# A helical minibinder at the surface of an SCP2 domain

The starting design is a 71-residue minibinder that lays its helices against a mostly helical face of an SCP2 domain-containing protein from Cystobacterineae.

Target sequence: MTELSVQALLARSFALLTREQPQAHERILMPLAGLAVALKIDAEHFTAAFTSTQAHLRAVDGQESITVGTSRRTILEVLDDRRMLTEAVLSNAVEVVGPLEVLLRAHEGLIRYVHGAVRCAGFPSLIHQLRLTCADTPERKAEAHG

Starting binder: MSKEEIIEFLEEKGMDAKEILGIAQLLMYEKRKMEGEEFEEDIKEYYRKIKEELLKRFPDTVKEGLEKLKQ

Structure prediction before any mutation:
């Protein structure tokens, strides 16, 4: 059985939002439109680029507006409502690099994403797959990621 | 108080980038709420929790920022 990457799961989550929660999808993209965010999540490194209507995931190309680094464990803590995103940033469990004004837009979009995505009936299956990759492939020490 | 003024205020308080990110998010939310923007209930609850947390960590800065929003 092939486990999905975080990149693939994130792409599927936007497909769910478009189909199940189109108003939430629109509100998520509003602060994100025009941004390209480099994501370092455990061993994965990819870019989420946003327009006013779509999220596109692609390889990193050096043109990104900001970089955000975190882990599957931290993502699950936030999605399970066991940890506030703002606290995760303050404690450096989510590492952020880039212009503050752009980070503010990205942070608002991410908050809207979390609260919109949990309303999708298909989202628990994606979270289950994320948990399997966290439990089955424990990361060693995270000095190389943010 | 504009976004730029909020950032400048926090910089003058000696906040680092991560602290500014957290506090500015709260202050911008409160400003938009005061201006009549509507928010989903779970978004309002999230910011209520953030406000409580940031008041614990940075009480004087957050209170002063909230006061400045009222002009």
């Amino acid at each position: 059985m092939t486990e999905l990457s975080v990149q693939a799961l994130l792409a599927r989550s936007f497909a769910l939002l478009t189909r199940e929660q189109p108003q939430a999808h629109e509100r998520i993209l509003m602060p994100l439109a025009g941004l390209a965010v480099a994501l370092k999540i455990d061993a994965e490194h990819f870019t989420a680029a946003f327009t006013s209507t779509q999220a596109h995931l692609r390889a990193v190309d050096g043109q990104e507006s900001i970089t955000v680094g975190t882990s599957r464990r931290t993502i699950l803590e936030v999605l399970d409502d066991r940890r506030m995103l703002t606290e995760a940033v303050l404690s450096n469990a989510v590492e952020v690099v880039g212009p503050l004004e752009v980070l503010l837009r990205a942070h608002e979009g991410l908050i809207r994403y979390v609260h919109g995505a949990v309303r999708c009936a298909g989202f628990p299956s994606l979270i289950h797959q994320l948990r399997l990759t966290c439990a089955d492939t424990p990361e060693r020490k995270a000095e190389a990621h943010g | 108080m504009s976004k730029e003024e909020i950032i400048e205020f926090l910089e003058e308080k000696g906040m680092d980038a991560k602290e500014i990110l957290g506090i500015a998010q709260l202050l911008m939310y409160e400003k938009r709420k005061m201006e009549g923007e509507e928010f989903e209930e779970d978004i309002k609850e999230y910011y209520r929790k953030i406000k409580e947390e940031l008041l614990k960590r940075f009480p004087d800065t957050v209170k002063e920022g909230l006061e400045k929003l009222k002009q």

The binder's first two helices cover the target's L100, L103 and L104. Its third runs past M84, I111 and H115, while its E40 and D42 pair with the target's R119. All structures and binding outcomes here are computed, and none has been checked by experiment.

Each step makes replacements in the template, the best design so far. Replacements always refer to the binder.

## The face around H107 and T86

Do Q25A and I43E leave binding unchanged? No, predicted binding rises sharply, and both enter the template. Glutamine 25 hydrogen-bonds to the backbone of target L104; alanine gives that up and rests against H107 alone, which binder Y46 and Y47 now also reach. Position 43 trades nonpolar contact with target H115 for salt bridges to R27 and R112. Extra room and matching charge are both plausible causes, and this step cannot separate them.

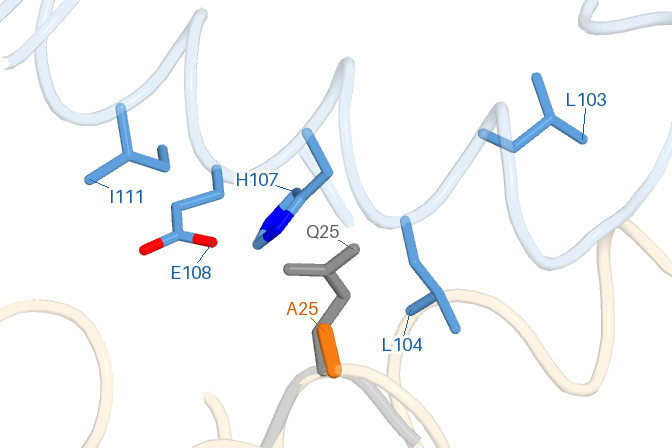
Q25A near target L104, H107 and E108, with the old side chain gray, the new one orange and target residues blue. Each close-up shows one of several predicted models, with close polar atoms joined by dashes; some don't hold up in repeat predictions, and the text doesn't count them.

With G22V and I50S, is binding stronger or weaker? Stronger, by prediction, and both are carried forward. Glycine 22 hardly reaches target T86, whereas valine settles against T86, V89 and L90. Serine 50 exchanges isoleucine's packing on M84 and T86 for a hydrogen bond to T86. Filling a nonpolar gap and partnering a hydroxyl could each help.

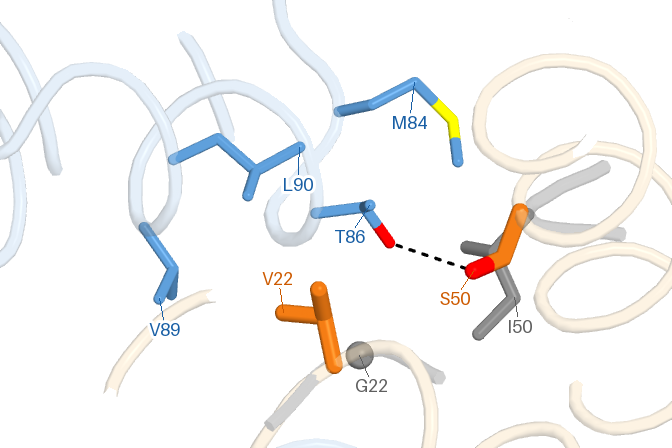
G22V and I50S with target M84, T86, V89 and L90.

Would K18R with Y46F be a gain or a loss? Neither in the model, so the template stays. Arginine 18 swaps lysine's packing on target V89 and L90 for a hydrogen bond to the L90 backbone. Phenylalanine 46, lacking tyrosine's hydroxyl, loses hydrogen bonds to T86 and H107 but still lies against H107 and I111. Perhaps the ring is what matters.

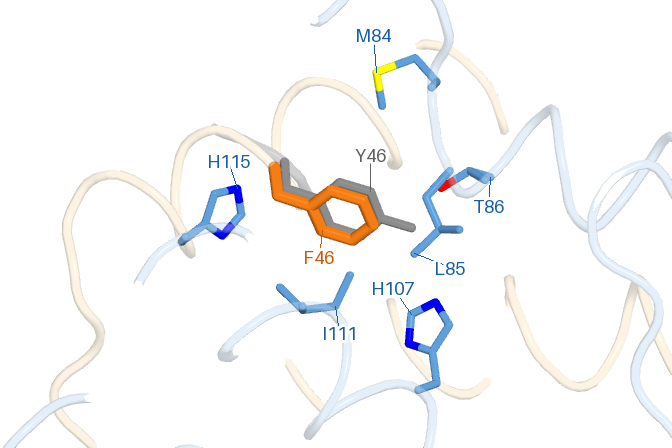
Y46F with target T86, H107, I111 and H115.

Should we worry that K31A with Y46F might wreck binding? No, predicted binding holds about level, and neither is kept. Position 31 has no lasting target contact as lysine or alanine, making this a cleaner look at the hydroxyl. Position 46 sheds its hydrogen bonds and its contacts with target M84 and L85, yet holding H107 and I111 apparently suffices.

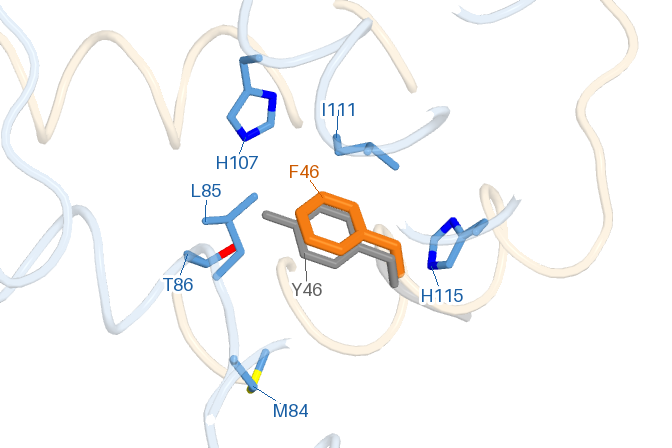
Y46F beside target M84, L85, H107 and I111.

Relative to the template, would K49H and S50Y raise or lower binding? Lower it, the prediction says, so both are dropped. Histidine 49 still touches target M84 but loses lysine's salt bridge to D81. Tyrosine 50 replaces serine's hydrogen bond to T86 with packing there and a hydrogen bond to H107. Meanwhile binder E43 parts from R112, so the large ring may be nudging the helices out of place.

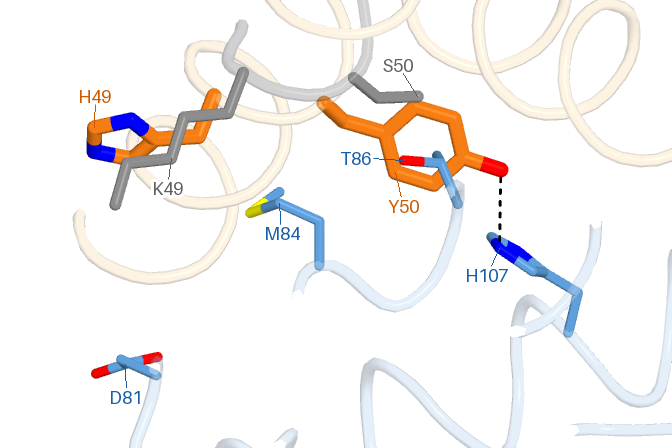
S50Y and K49H with target D81, M84, T86 and H107.

Do E11K and Y46F leave binding unchanged? Yes, essentially, in the prediction, and the template stands. Position 11 goes from no settled contact to grazing target L100. Phenylalanine 46 again forfeits the hydrogen bonds while keeping its ring on H107 and I111. Binder D42 and E43 also lose their salt bridges, with no evident cost.

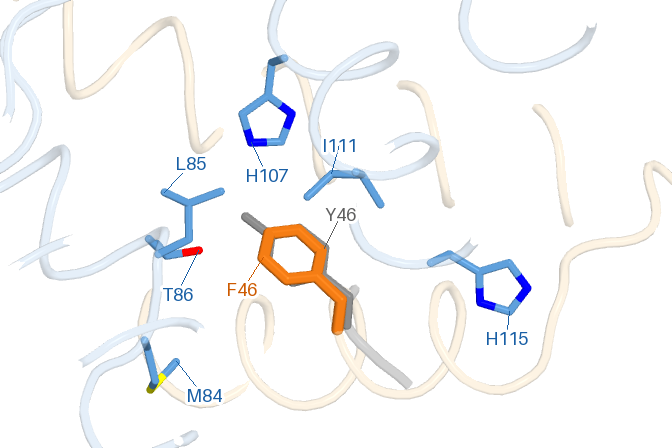
Y46F among target L85, T86, H107 and I111.

## The arginine rim and the leucine patch

Which word fits E40K with R57Y, stronger or weaker? Neither; the computed binding is about equal, and the pair is set aside. Glutamate 40 bridges to target R27 and R119, while lysine merely leans on R27. Tyrosine 57 only brushes L90, where arginine packs. A tolerated charge reversal suggests that these bridges contribute little, as often happens when water competes for charged groups.

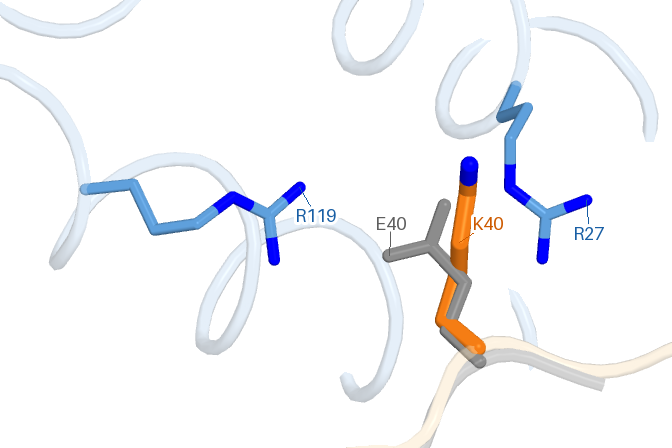
E40K with target R27 and R119.

Are I20D and E40D a gain or a loss? Neither is predicted overall, so the template is retained. The shorter acid at 40 keeps target R119 and loses R27. Aspartate 20 touches L100 just as isoleucine does. A charge beside a leucine would be costly if buried, so this position may sit at the patch's wet edge.

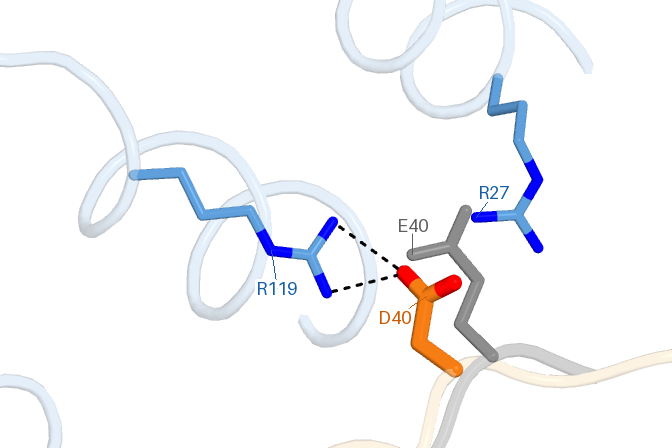
E40D with target R27 and R119.

Is there reason to fear V22F with Y46N? Yes, binding is predicted to worsen, and both are discarded. Phenylalanine 22 keeps valine's contacts with target T86 and V89 but leaves L90 for H107. Asparagine 46 retains only I111 from tyrosine's broad footprint. Since phenylalanine is tolerated at 46, losing the ring is a likely cost, though crowding at 22 could contribute.

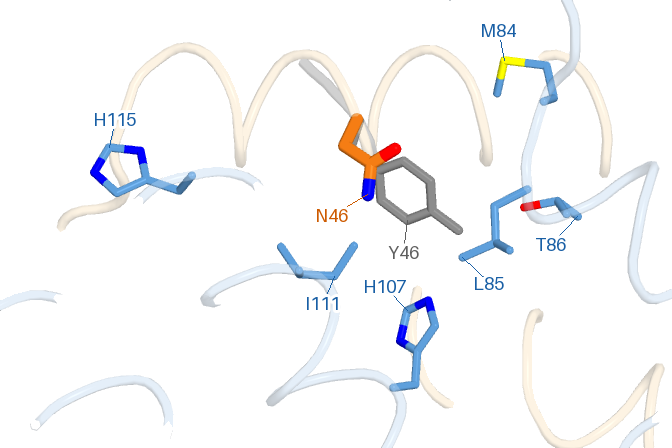
Y46N with target M84, L85, T86, H107 and I111.

Would L21I and Y47D be expected to raise or lower binding? Lower it, most likely, and the template stays. Leucine 21 nests among target V96, L103 and L104; isoleucine, branching nearer the backbone, leaves V96 and picks up L100 and H107. Aspartate 47 loses tyrosine's contact with H107 and finds no substitute. Either the altered shape or the missing ring could be responsible.

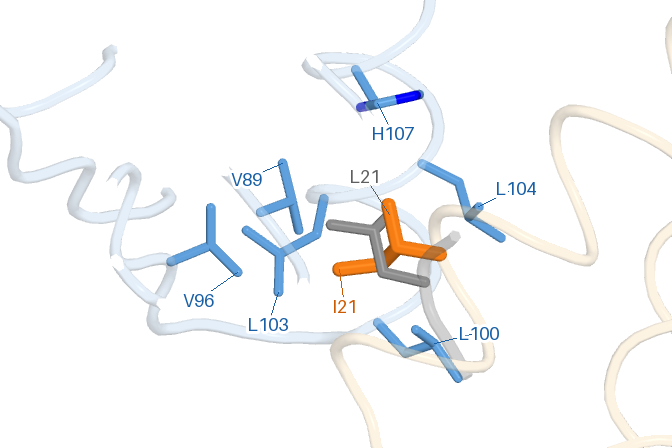
L21I with target V96, L100, L103, L104 and H107.

Do I7V and L21R leave binding as it is? No, predicted binding falls steeply, and neither survives. Valine 7 preserves isoleucine's contact with target L100. Arginine 21, however, abandons leucine's nonpolar pocket for V89 and a hydrogen bond to H107, while binder Y46 stops packing on that histidine. Putting a charge where leucine fits is the likelier cause.

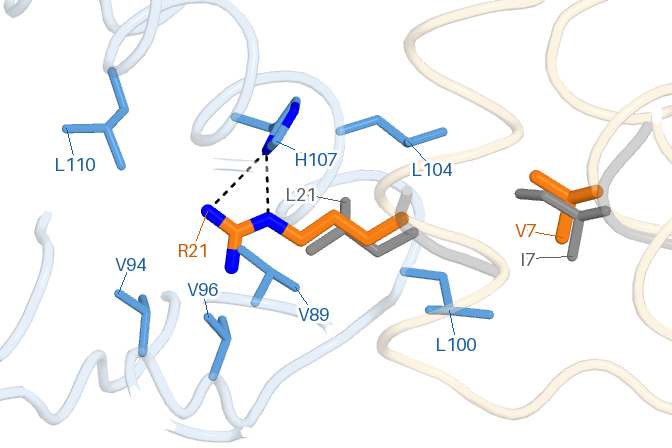
L21R and I7V with target V89, V96, L100, L104 and H107.

Does I20T with E40L make binding stronger or weaker? The model finds it about equal, so nothing is adopted. Threonine 20 maintains isoleucine's contact with target L100. Leucine 40 rests on R27 and cannot form glutamate's salt bridges. Both positions again appear forgiving about polarity.

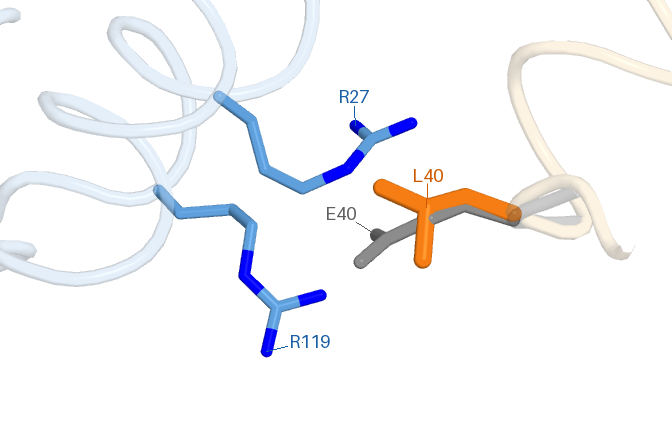
E40L with target R27 and R119.

## Along the binder's helices, from H115 to L90

Would K3E and E43I count as a gain or a loss? Neither, as modelled, and the template continues. Position 3 touches target L104 with either charge. Restoring isoleucine 43 trades the R112 salt bridge for packing on I111 and H115. This hints that Q25A supplies much of the first step's gain, although the background differs and K3E complicates the comparison.

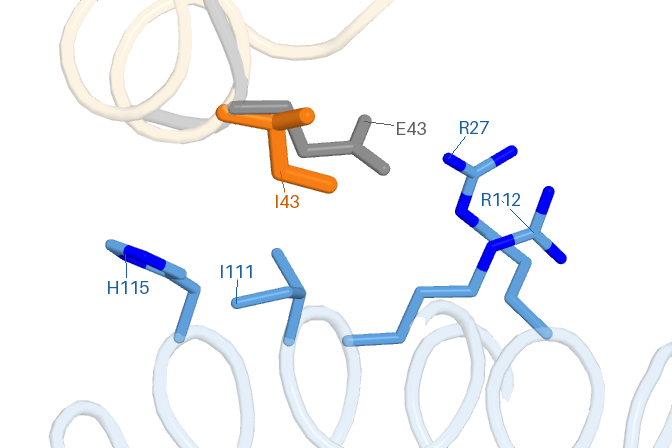
E43I with target R27, I111, R112 and H115.

Should A25L with R57I worry us? Yes, predicted binding weakens, and both are rejected. Leucine 25 adds target L104 to alanine's contact with H107, but binder A24 loses L104, L21 loses V96, and Y46 loses its hydrogen bond to H107. Isoleucine 57 loosens arginine's contact with L90. A similar loosening is tolerated with tyrosine, which points toward excess bulk at 25.

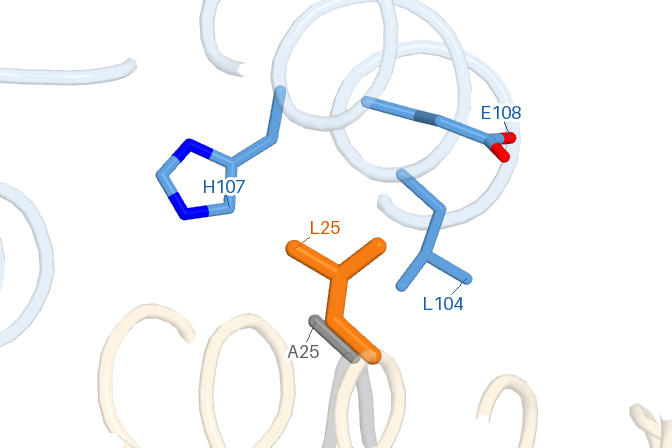
A25L with target L104, H107 and E108.

Against the template, would R57N and F58P raise or lower binding? Lower it greatly, by prediction, so neither goes forward. Arginine and phenylalanine both lie against target L90, and neither newcomer holds any target contact. Uncovering that leucine may be costly, and proline could also distort the backbone just beyond the third helix.

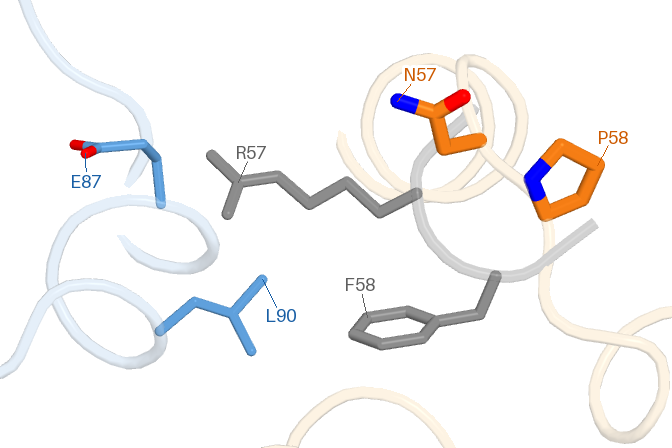
R57N and F58P with target E87 and L90.

Do K18Q and E19Q leave binding unchanged? Yes, approximately, in the model, and the template remains. Glutamine 18 keeps lysine's contact with target V89 and exchanges L90 for a hydrogen bond to N92. Glutamine 19 sits more loosely on L90 than glutamate. Neither charge seems essential.

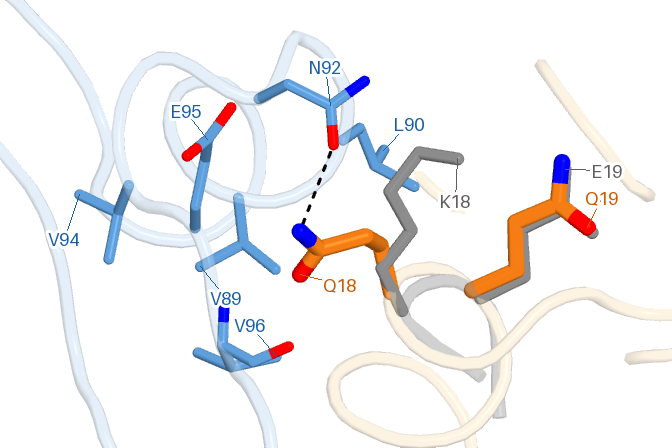
K18Q and E19Q with target V89, L90 and N92.

Is binding with K49L and F58Y stronger or weaker? Neither; it is predicted to be similar, and both are left behind. Leucine 49 keeps target M84 but gives up the D81 salt bridge, while tyrosine 58 touches L90 more lightly than phenylalanine. If that bridge is dispensable, S50Y becomes the stronger suspect in the earlier loss with K49H.

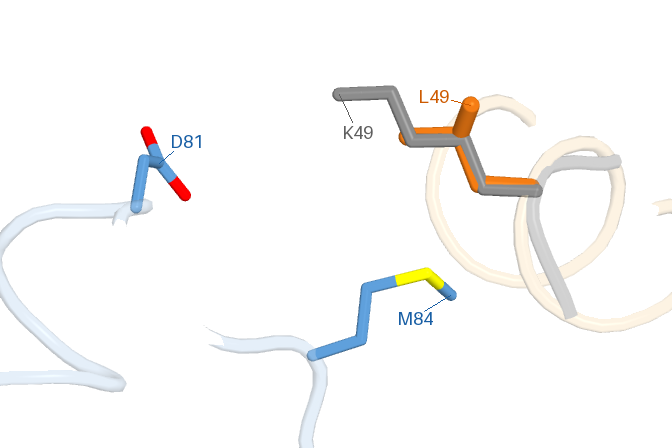
K49L with target D81 and M84.

Would I20V and L21Y bring a gain or a loss? A predicted loss, so the template holds. Valine 20 still meets target L100. Tyrosine 21 keeps V96 and L103, leaves L104, and spreads to V89, L100 and H107, hydrogen-bonding to the histidine as binder Y46 loses its own bond there. Given how tolerant position 20 is, the ring probably fits worse than leucine despite its wider reach.

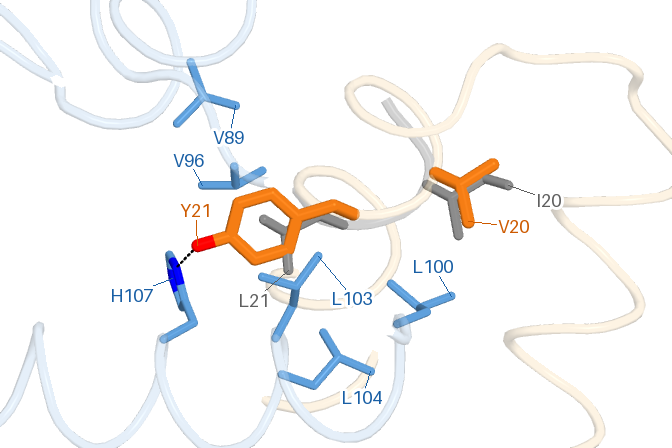
L21Y and I20V with target V89, V96, L100, L103 and H107.

Need we worry about A25W with Y46F? Yes, binding is expected to suffer, and neither is kept. Tryptophan 25 extends beyond alanine's contact with target H107 to V89 and L104. Phenylalanine 46 loses its hydrogen bonds as before, and the binder's E40–R119 and E43–R112 bridges break. Because Y46F is repeatedly tolerated with other partners, the bulky tryptophan is the probable cause.

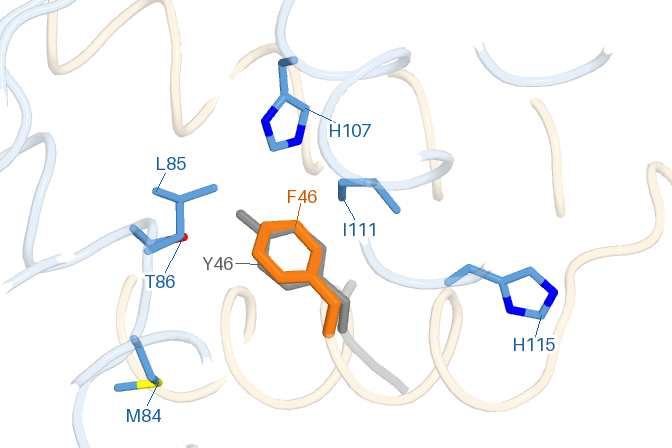
Y46F with target M84, L85, T86, H107 and I111.

## What this surface asks of a binder

The best design carries G22V, Q25A, I43E and I50S. Its modelled interface is confident, and it is predicted to bind far better than the start.

Final binder: MSKEEIIEFLEEKGMDAKEILVIAALLMYEKRKMEGEEFEEDEKEYYRKSKEELLKRFPDTVKEGLEKLKQ

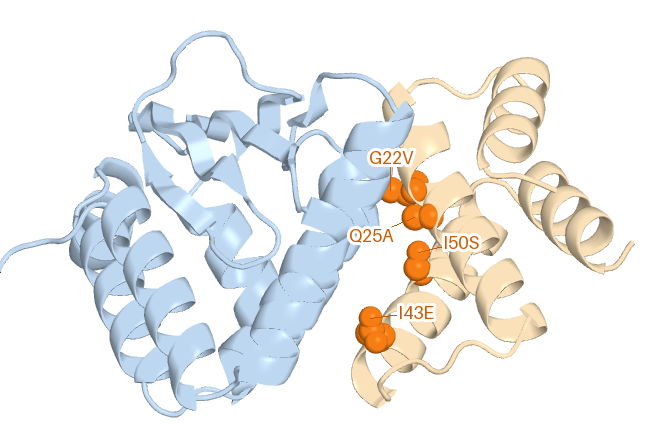
The final complex, target pale blue and binder pale orange, with side chains that differ from the start as orange spheres.

The predictions favor a snug, largely nonpolar center, though paired replacements make each assignment an inference. On the binder, that means leucine at 21 for the target's V96, L103 and L104, valine at 22 for T86, V89 and L90, and a small residue at 25 beside H107. They favor an aromatic ring at 46, with or without a hydroxyl, probably another at 47, serine at 50 facing T86, and some cover for L90 from 57 and 58.

The rim looks more permissive: positions 18, 19, 20, 40, 43 and 49 accept changes of charge with little predicted effect. The models argue against charge or altered shape at 21, bulk at 25, large rings at 22 or 50, a small polar residue at 46, and stripping 57 and 58 away from L90 together.